# Side-chain chemistry at a minibinder interface with an MCM OB domain

A surface made largely of loops and helices poses a mixed chemical problem: exposed backbone needs hydrogen-bond partners, while nonpolar patches must be covered without burying nearby charges unpaired. The MCM OB domain-containing protein from Halorussus presented such a surface to a 65-residue minibinder built from strands. All structures and binding outcomes here were computed, and none was measured experimentally.

Target sequence: MSVRSGDLTEKWYEYVYRDRGESVRRFVERYPDERALSVSCERFGHDYQFVRPLLANPDEALRAGKAALGRFLADETDREMRDVYLRVSDLPAESEVALDEIRATHLNELHTTRGVVAETGPLRPKVVRAGFRCAKCEEVTRHVAQPGREFRSHAKCPRCSSVGYLSFAPEASEYVDAREVRVRDPTGETELPVLLEHDLTDAVSDGDEVRIVAIPRANRTDESAVADTWLESVSMECLTDANR

Starting binder: SLIERETDTDALGRKYLVEVYQLADDEYYYIIYYYNDDGEPDYEDNYYEYEYIIENGEYYYYPLR

The predicted pose of the binder on its target:
């Protein structure tokens, strides 16, 4: 456990939710059909006590942002808003890394990169919250997060405390649209796969130049200690078409 | 803080140790270790690690391994 979520929750509340109440309430009215909330970091990119944790540990920082949204709305509604995509953009220059310069030190950090969409893959459903059924007591466990490309199992039944009796329950799971694209460095030969979820799946086309706020991730194949790098997209901006 | 430490046998007959920690009022962390042949928990492999929170009576799980 690195950065405590409570410290960042107050920063999210201060910078994003309190100042943008009308925009946030409009977003809430469309949830869960719309799950993406755009967050420009331009106004608070100088606050290193907020920005540095966001860049260094985006998983924790973004989780705090979702918690802060629920807290912001507690006076009006107590809806569960845990499936929010916080599409942060306009990060400070220290976040920038060229696509061909991404290294192991960048894994699981938040970075901004650029490239050209070389290929768009097919649209496929992706589990974002998995359900599991216990073979022993038949209880259905819900809301098991699936943040990456690899399926994450769940071991312990919360009702009967047994371990190893849970199996994936597709009918109890939640899905979003997902698409993998390949993005190529415009000045080099590096190409990386980028996972697009929900609102981003139709945001780009082959040949588009894009700016991507992403979390580089490692994906091991089989038993190899050598992993493949892929990018979990957080936000994406098409630079090619000002008319879009 | 540690709030639960129990040993039991899973569906495949493997012995495991579960430890549960409370991180905050509604936030918990638990981890499951399997035992090796020497009778000690295998702290390096064969375990599951979760954080979970409770909100309005609902559990939300965030697998870490």
């Amino acid at each position: 456990m690195s950065v405590r979520s409570g410290d960042l929750t107050e920063k999210w509340y201060e910078y994003v939710y309190r100042d943008r109440g009308e925009s946030v309430r409009r977003f809430v009215e469309r949830y869960p059909d719309e799950r993406a909330l755009s967050v420009s970091c331009e106004r608070f990119g100088h606050d290193y006590q907020f920005v540095r944790p966001l860049l260094a540990n985006p998983d924790e920082a973004l989780r705090a942002g979702k918690a802060a949204l629920g807290r912001f709305l507690a006076d009006e509604t107590d809806r569960e808003m845990r499936d929010v995509y916080l599409r942060v953009s306009d990060l400070p220059a220290e976040s920038e890394v060229a696509l061909d310069e991404i290294r192991a030190t960048h894994l699981n950090e938040l970075h901004t990169t650029r490239g050209v969409v070389a290929e768009t893959g097919p649209l496929r459903p992706k589990v974002v919250r998995a359900g599991f059924r216990c073979a022993k007591c038949e209880e259905v466990t819900r809301h098991v997060a699936q943040p990456g490309r690899e399926f994450r199992s769940h071991a312990k039944c919360p009702r009967c405390s047994s371990v190893g009796y849970l199996s994936f329950a597709p009918e109890a799971s939640e899905y979003v649209d997902a698409r993998e694209v390949r993005v190529r460095d415009p000045t080099g030969e590096t190409e990386l796969p980028v996972l697009l979820e929900h609102d981003l799946t139709d945001a780009v086309s082959d040949g588009d130049e894009v700016r991507i706020v992403a979390i580089p991730r490692a994906n091991r194949t089989d038993e190899s200690a050598v992993a493949d790098t892929w990018l979990e997209s957080v936000s994406m901006e098409c630079l090619t078409d000002a008319n879009r | 803080s540690l709030i639960e430490r129990e040993t039991d046998t899973d569906a495949l007959g493997r012995k495991y140790l579960v430890e549960v920690y409370q991180l905050a009022d509604d936030e918990y962390y638990y981890i499951i270790y399997y035992y090796n042949d020497d009778g000690e928990p295998d702290y390096e492999d064969n375990y599951y690690e979760y954080e979970y929170i409770i909100e309005n009576g609902e559990y939300y799980y965030y697998p870490l391994r």

Each trial mutated the working design, meaning the best design so far, and was compared with it. Target residues are labelled as such; all others belong to the binder.

## The sheet and its charged margin

Trial 1 combined I32V and E58W, and the variant was predicted to bind far less tightly. In strand 3, I32 had grazed target A155, K156 and V163, while E58 in strand 5 lay near the like charge of target E80. The variant could not be placed reliably, so no new contacts explained the loss.

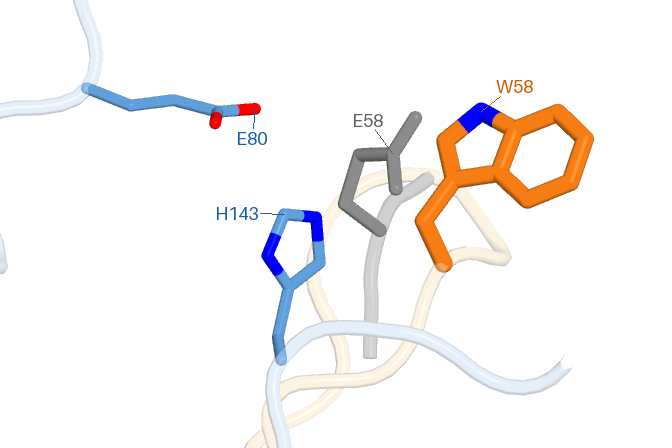
E58W near target E80 and H143, with the variant laid onto the earlier pose (old side chain gray, new orange, target residues blue). Only one of the repeated predictions is pictured each time, with dashes for its possible hydrogen bonds; the text counts only contacts that most of the models share.

Trial 2 introduced V20L and Y29R, a change computed to stabilize binding. These positions, in strands 2 and 3, made no persistent target contact before or after, leaving the gain unexplained. Both mutations were carried forward.

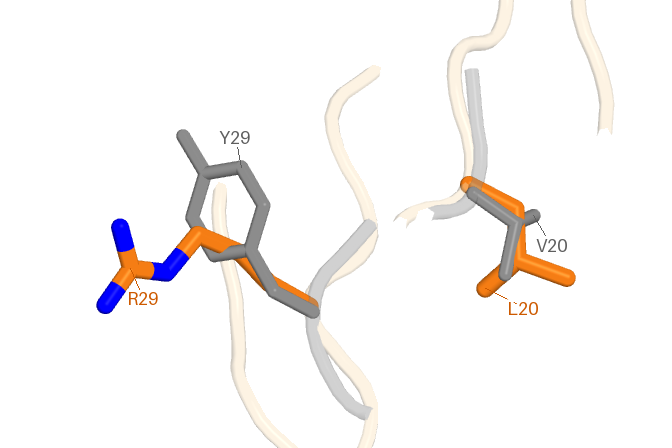
Y29R and V20L, with no target residue near enough to draw.

In trial 3, E55I and Y59R tightened the predicted hold. Position 55 in strand 4 exchanged a salt bridge with target R82 for packing against target G70, while position 59 remained in light contact. I53 also settled against target A67, and E51 paired with target R63. Nonpolar side chains plausibly suited the helix surface left open by glycine and alanine. Both mutations joined the working design.

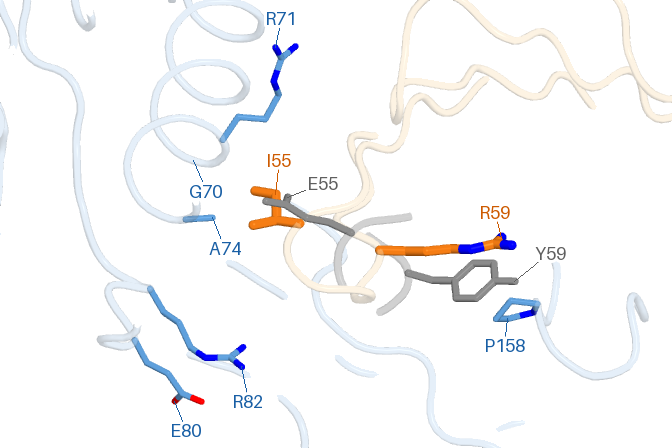
E55I and Y59R with target G70, R71, A74, E80, R82 and P158.

## Contacts with the target's loops and helices

The A11M and R29Y variant of trial 4 was expected to bind less tightly. In its loop, M11 still lay against target G164 and Y165 but lacked alanine's backbone hydrogen bond to target V163. Y29 removed a positive charge near target R63, yet also undid part of trial 2. Either mutation could have been responsible.

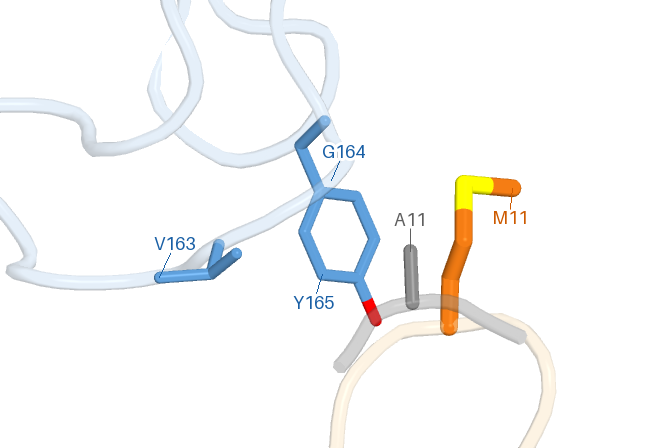
A11M beside target V163, G164 and Y165.

For E27R and P63L in trial 5, the computed effect on binding was destabilizing. E27 in strand 3 had hydrogen-bonded to target S5 and T9, and arginine, whose side chain donates such bonds instead of accepting them, kept neither. L63 in strand 5 still touched target R152 but lost the backbone bond to it, along with proline's packing against target A145 and P147.

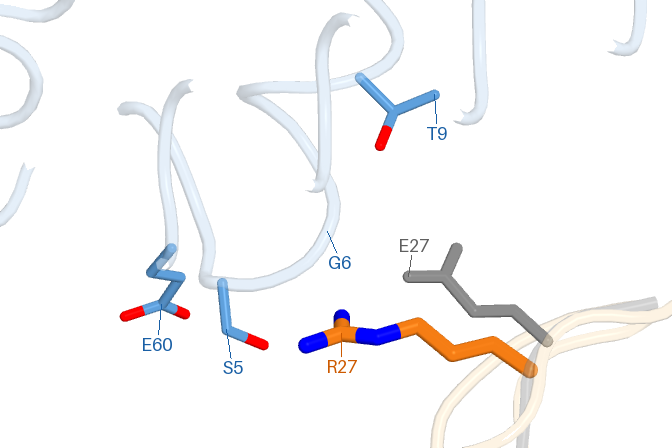
E27R with target S5, G6, T9 and E60.

In trial 6, V18F and I53E left the modelled hold about as it was. Phenylalanine in strand 2 met target K156, as valine had. E53 traded packing against target A67 for a salt bridge with target R82, and I55 lost contact with target G70. Gains and losses may have cancelled, and neither mutation was kept.

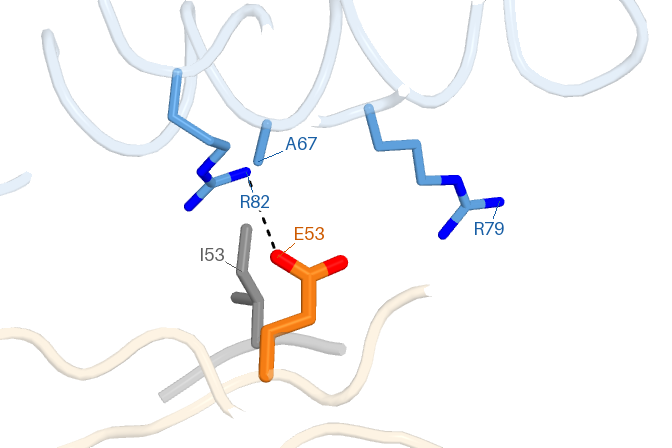
I53E with target A67, R79 and R82.

## Strand 5 and the adjoining sheet face

With Y34N and Y61A, the trial 7 variant was predicted to bind far more weakly. Y34 had only brushed target V163, whereas Y61 had rested against target T141, V144 and H154. A61 preserved the backbone hydrogen bonds to target H143 and A145 but packed against target V144 alone. Loss of that ring's broad contact was the likelier cause, although it was not isolated.

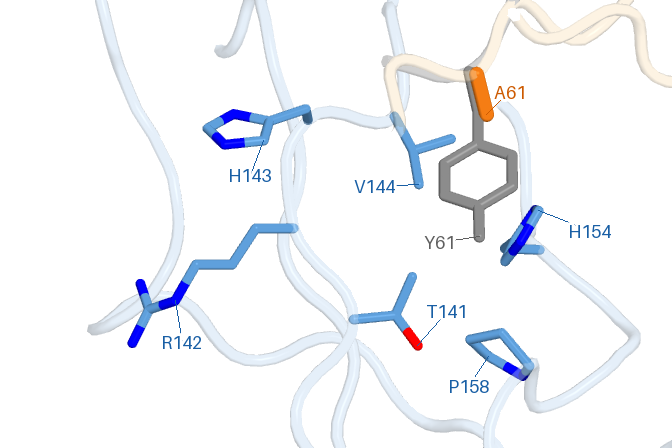
Y61A among target T141, R142, H143, V144, H154 and P158.

Trial 8 paired I32K with Y62R and was computed to destabilize binding severely. I32 had touched target K156, and Y62 had lain against target R63, A145 and P147. No dependable bound arrangement emerged. Each mutation put a positive charge where the binder had met a basic side chain, so repulsion was a possible cause.

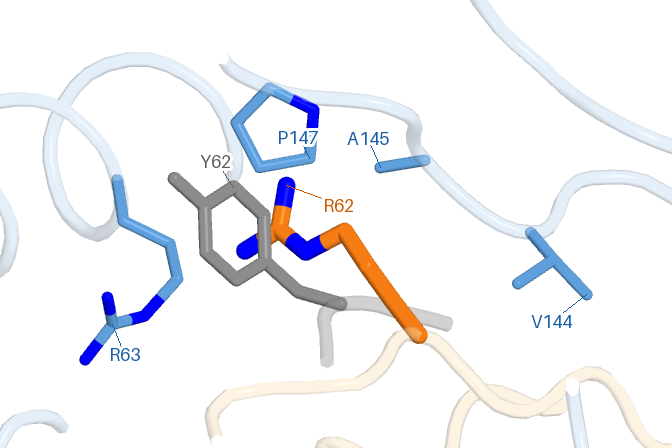
Y62R, with the variant laid onto the earlier pose, near target R63, V144, A145 and P147.

V18Y and Y30F, in trial 9, made the predicted hold tighter. Y18 maintained contact with target K156, while F30 gave up a hydrogen bond to target H154 and only skimmed the surface. Elsewhere, I32 gained packing against target V163, and P63 against target V144. The sheet may have seated better, although the mutated residues' own contacts did not explain the gain. Both mutations were retained.

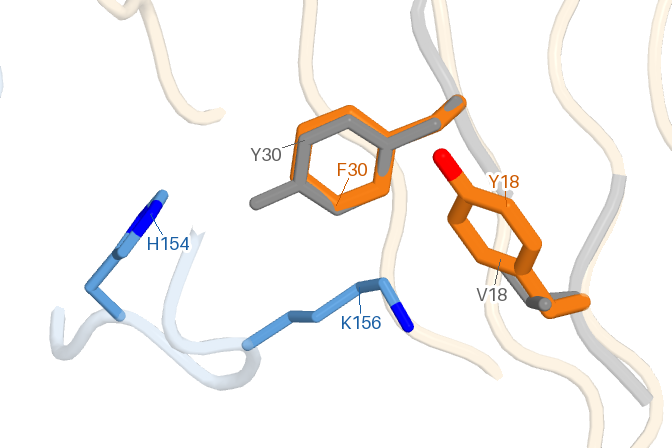
Y30F and V18Y beside target H154 and K156.

The A24Q and Y62W variant of trial 10 was expected to bind about as well as the working design. Q24 in strand 2 added a hydrogen bond to the backbone of target G6. W62 kept target R63 and A145 while exchanging target P147 for A67, suggesting that another aromatic ring could serve here. The pair was not adopted.

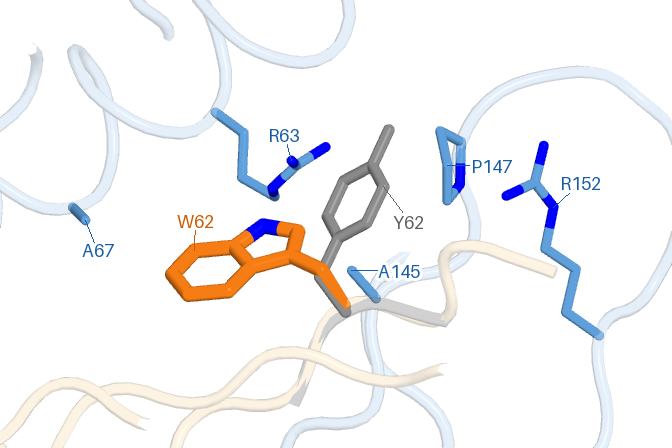
Y62W with target R63, A67, A145, P147 and R152.

Trial 11 introduced Y61Q and Y62R, with a strongly destabilizing predicted effect on binding. The two rings had covered target residues including T141, H154 and P147, and without them the binder had no credible placement. This agreed with trials 7 and 8 in suggesting a need for aromatic packing along strand 5.

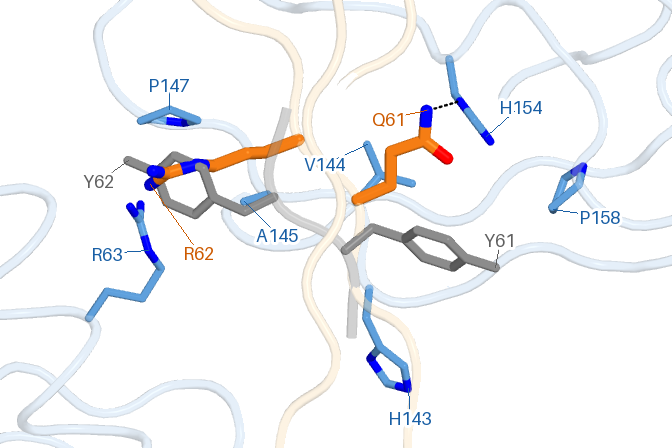
Y61Q and Y62R with target R63, H143, V144, A145, P147, H154 and P158.

## Around target V163

In trial 12, Y16I and Y43M left the computed hold essentially unchanged. Isoleucine in strand 2 covered target V163 as tyrosine had, so a nonpolar contact seemed sufficient. Loop position 43 had no lasting target contact in either form. The working design stood.

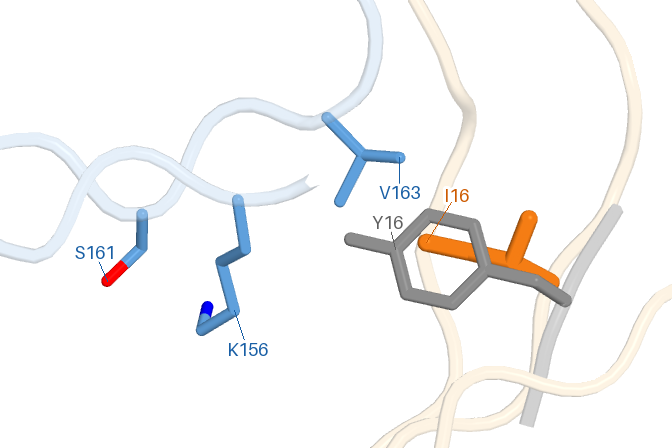
Y16I near target K156, S161 and V163.

Carrying Y16R and E27P, the trial 13 variant was predicted to bind much less tightly. R16 left target V163 to hydrogen-bond with target Y165, and P27 lost the bond to target S5. The binder shifted, and D10 and A11 also parted from target V163. A charge beside valine, a strand proline lacking a backbone hydrogen-bond donor, or both could have unsettled the interface.

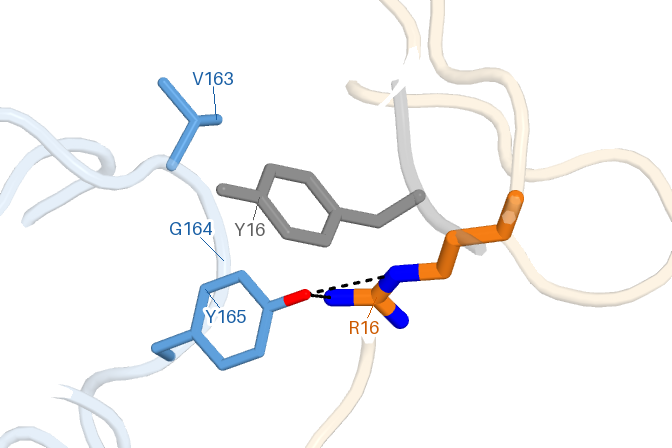
Y16R near target V163, G164 and Y165, with the old binder laid onto the new pose.

## The paired backbone and its flanks

Trial 14 combined E58L and Y61S, which were modelled as destabilizing for binding. L58 replaced a hydrogen bond to target H143 with packing against target E80. Like alanine earlier, S61 kept the backbone pairing but lost target T141 and H154, again implicating the ring. The penalty was smaller than in trial 7, though the accompanying mutations differed too.

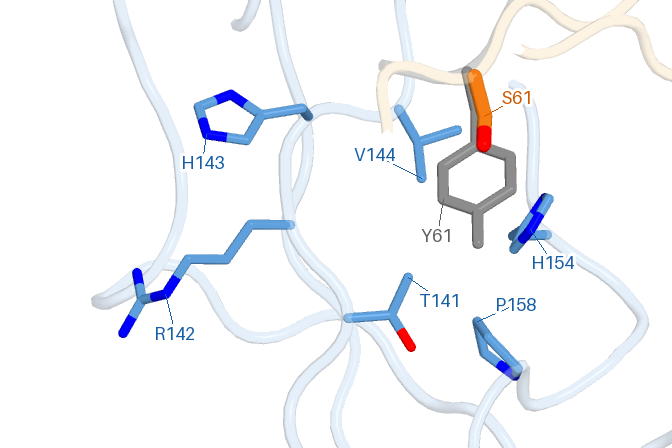
Y61S among target T141, R142, H143, V144, H154 and P158.

In trial 15, L23M and P63K left the predicted hold much the same and were not kept. Position 23 in strand 2 lost only glancing contacts. K63 gave up target V144 and A145 but retained both packing and the backbone bond with target R152. Proline thus appeared replaceable, and the loss in trial 5 may have reflected that bond or E27R.

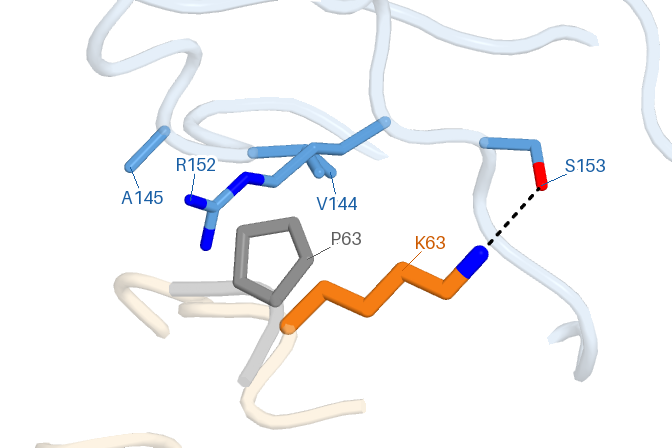
P63K with target V144, A145, R152 and S153.

The F30Q and L64E variant of trial 16 was expected to bind less tightly. Position 30 stayed in marginal contact with target H154 and K156. At the end of strand 5, E64 lost leucine's packing against target R63 and formed no steady salt bridge in return. The binder shifted and Y50 lost target A155, perhaps because both replacements were more polar.

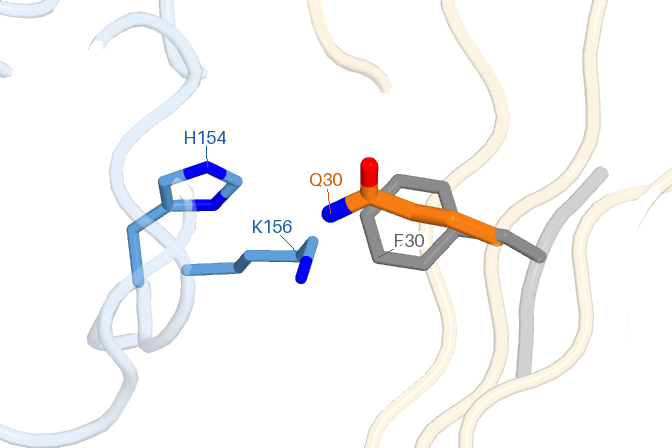
F30Q beside target H154 and K156.

## What the site asks of a binder

The best design came from trial 9 and carried V18Y, V20L, Y29R, Y30F, E55I and Y59R. It was predicted to bind far better than the start, with a confidently modelled interface.

Final binder: SLIERETDTDALGRKYLYELYQLADDEYRFIIYYYNDDGEPDYEDNYYEYEYIIINGERYYYPLR

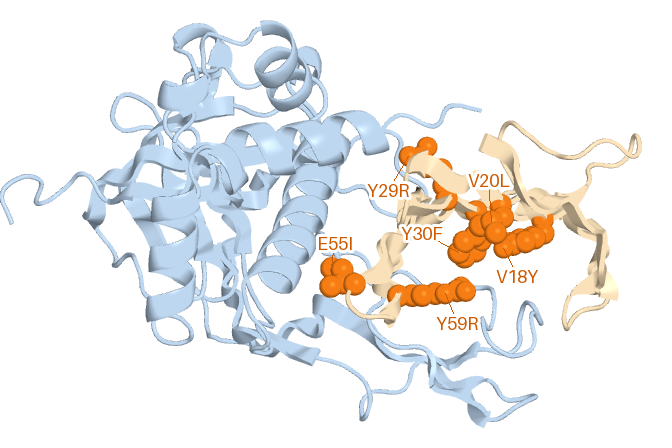
The whole final complex, with the target pale blue, the binder pale orange and side chains that differ from the start as orange spheres.

The predictions favored a strand 5 paired with the backbone of target H143 and A145, with tyrosine at 61 and an aromatic ring at 62. Around it, they favored nonpolar contact from position 16 to target V163, from I55 to target G70 and from L64 to target R63, with Y18, F30 and I32 on the sheet. Polar support came from the A11 backbone at target V163, E27 at target S5, Y50 at target A155 and E51 at target R63.

They disfavored small or nonaromatic polar residues at 61, positive charge at 16, 27, 32 or 62, and proline at 27. Because mutations always came in pairs, each of these positional preferences remains an inference.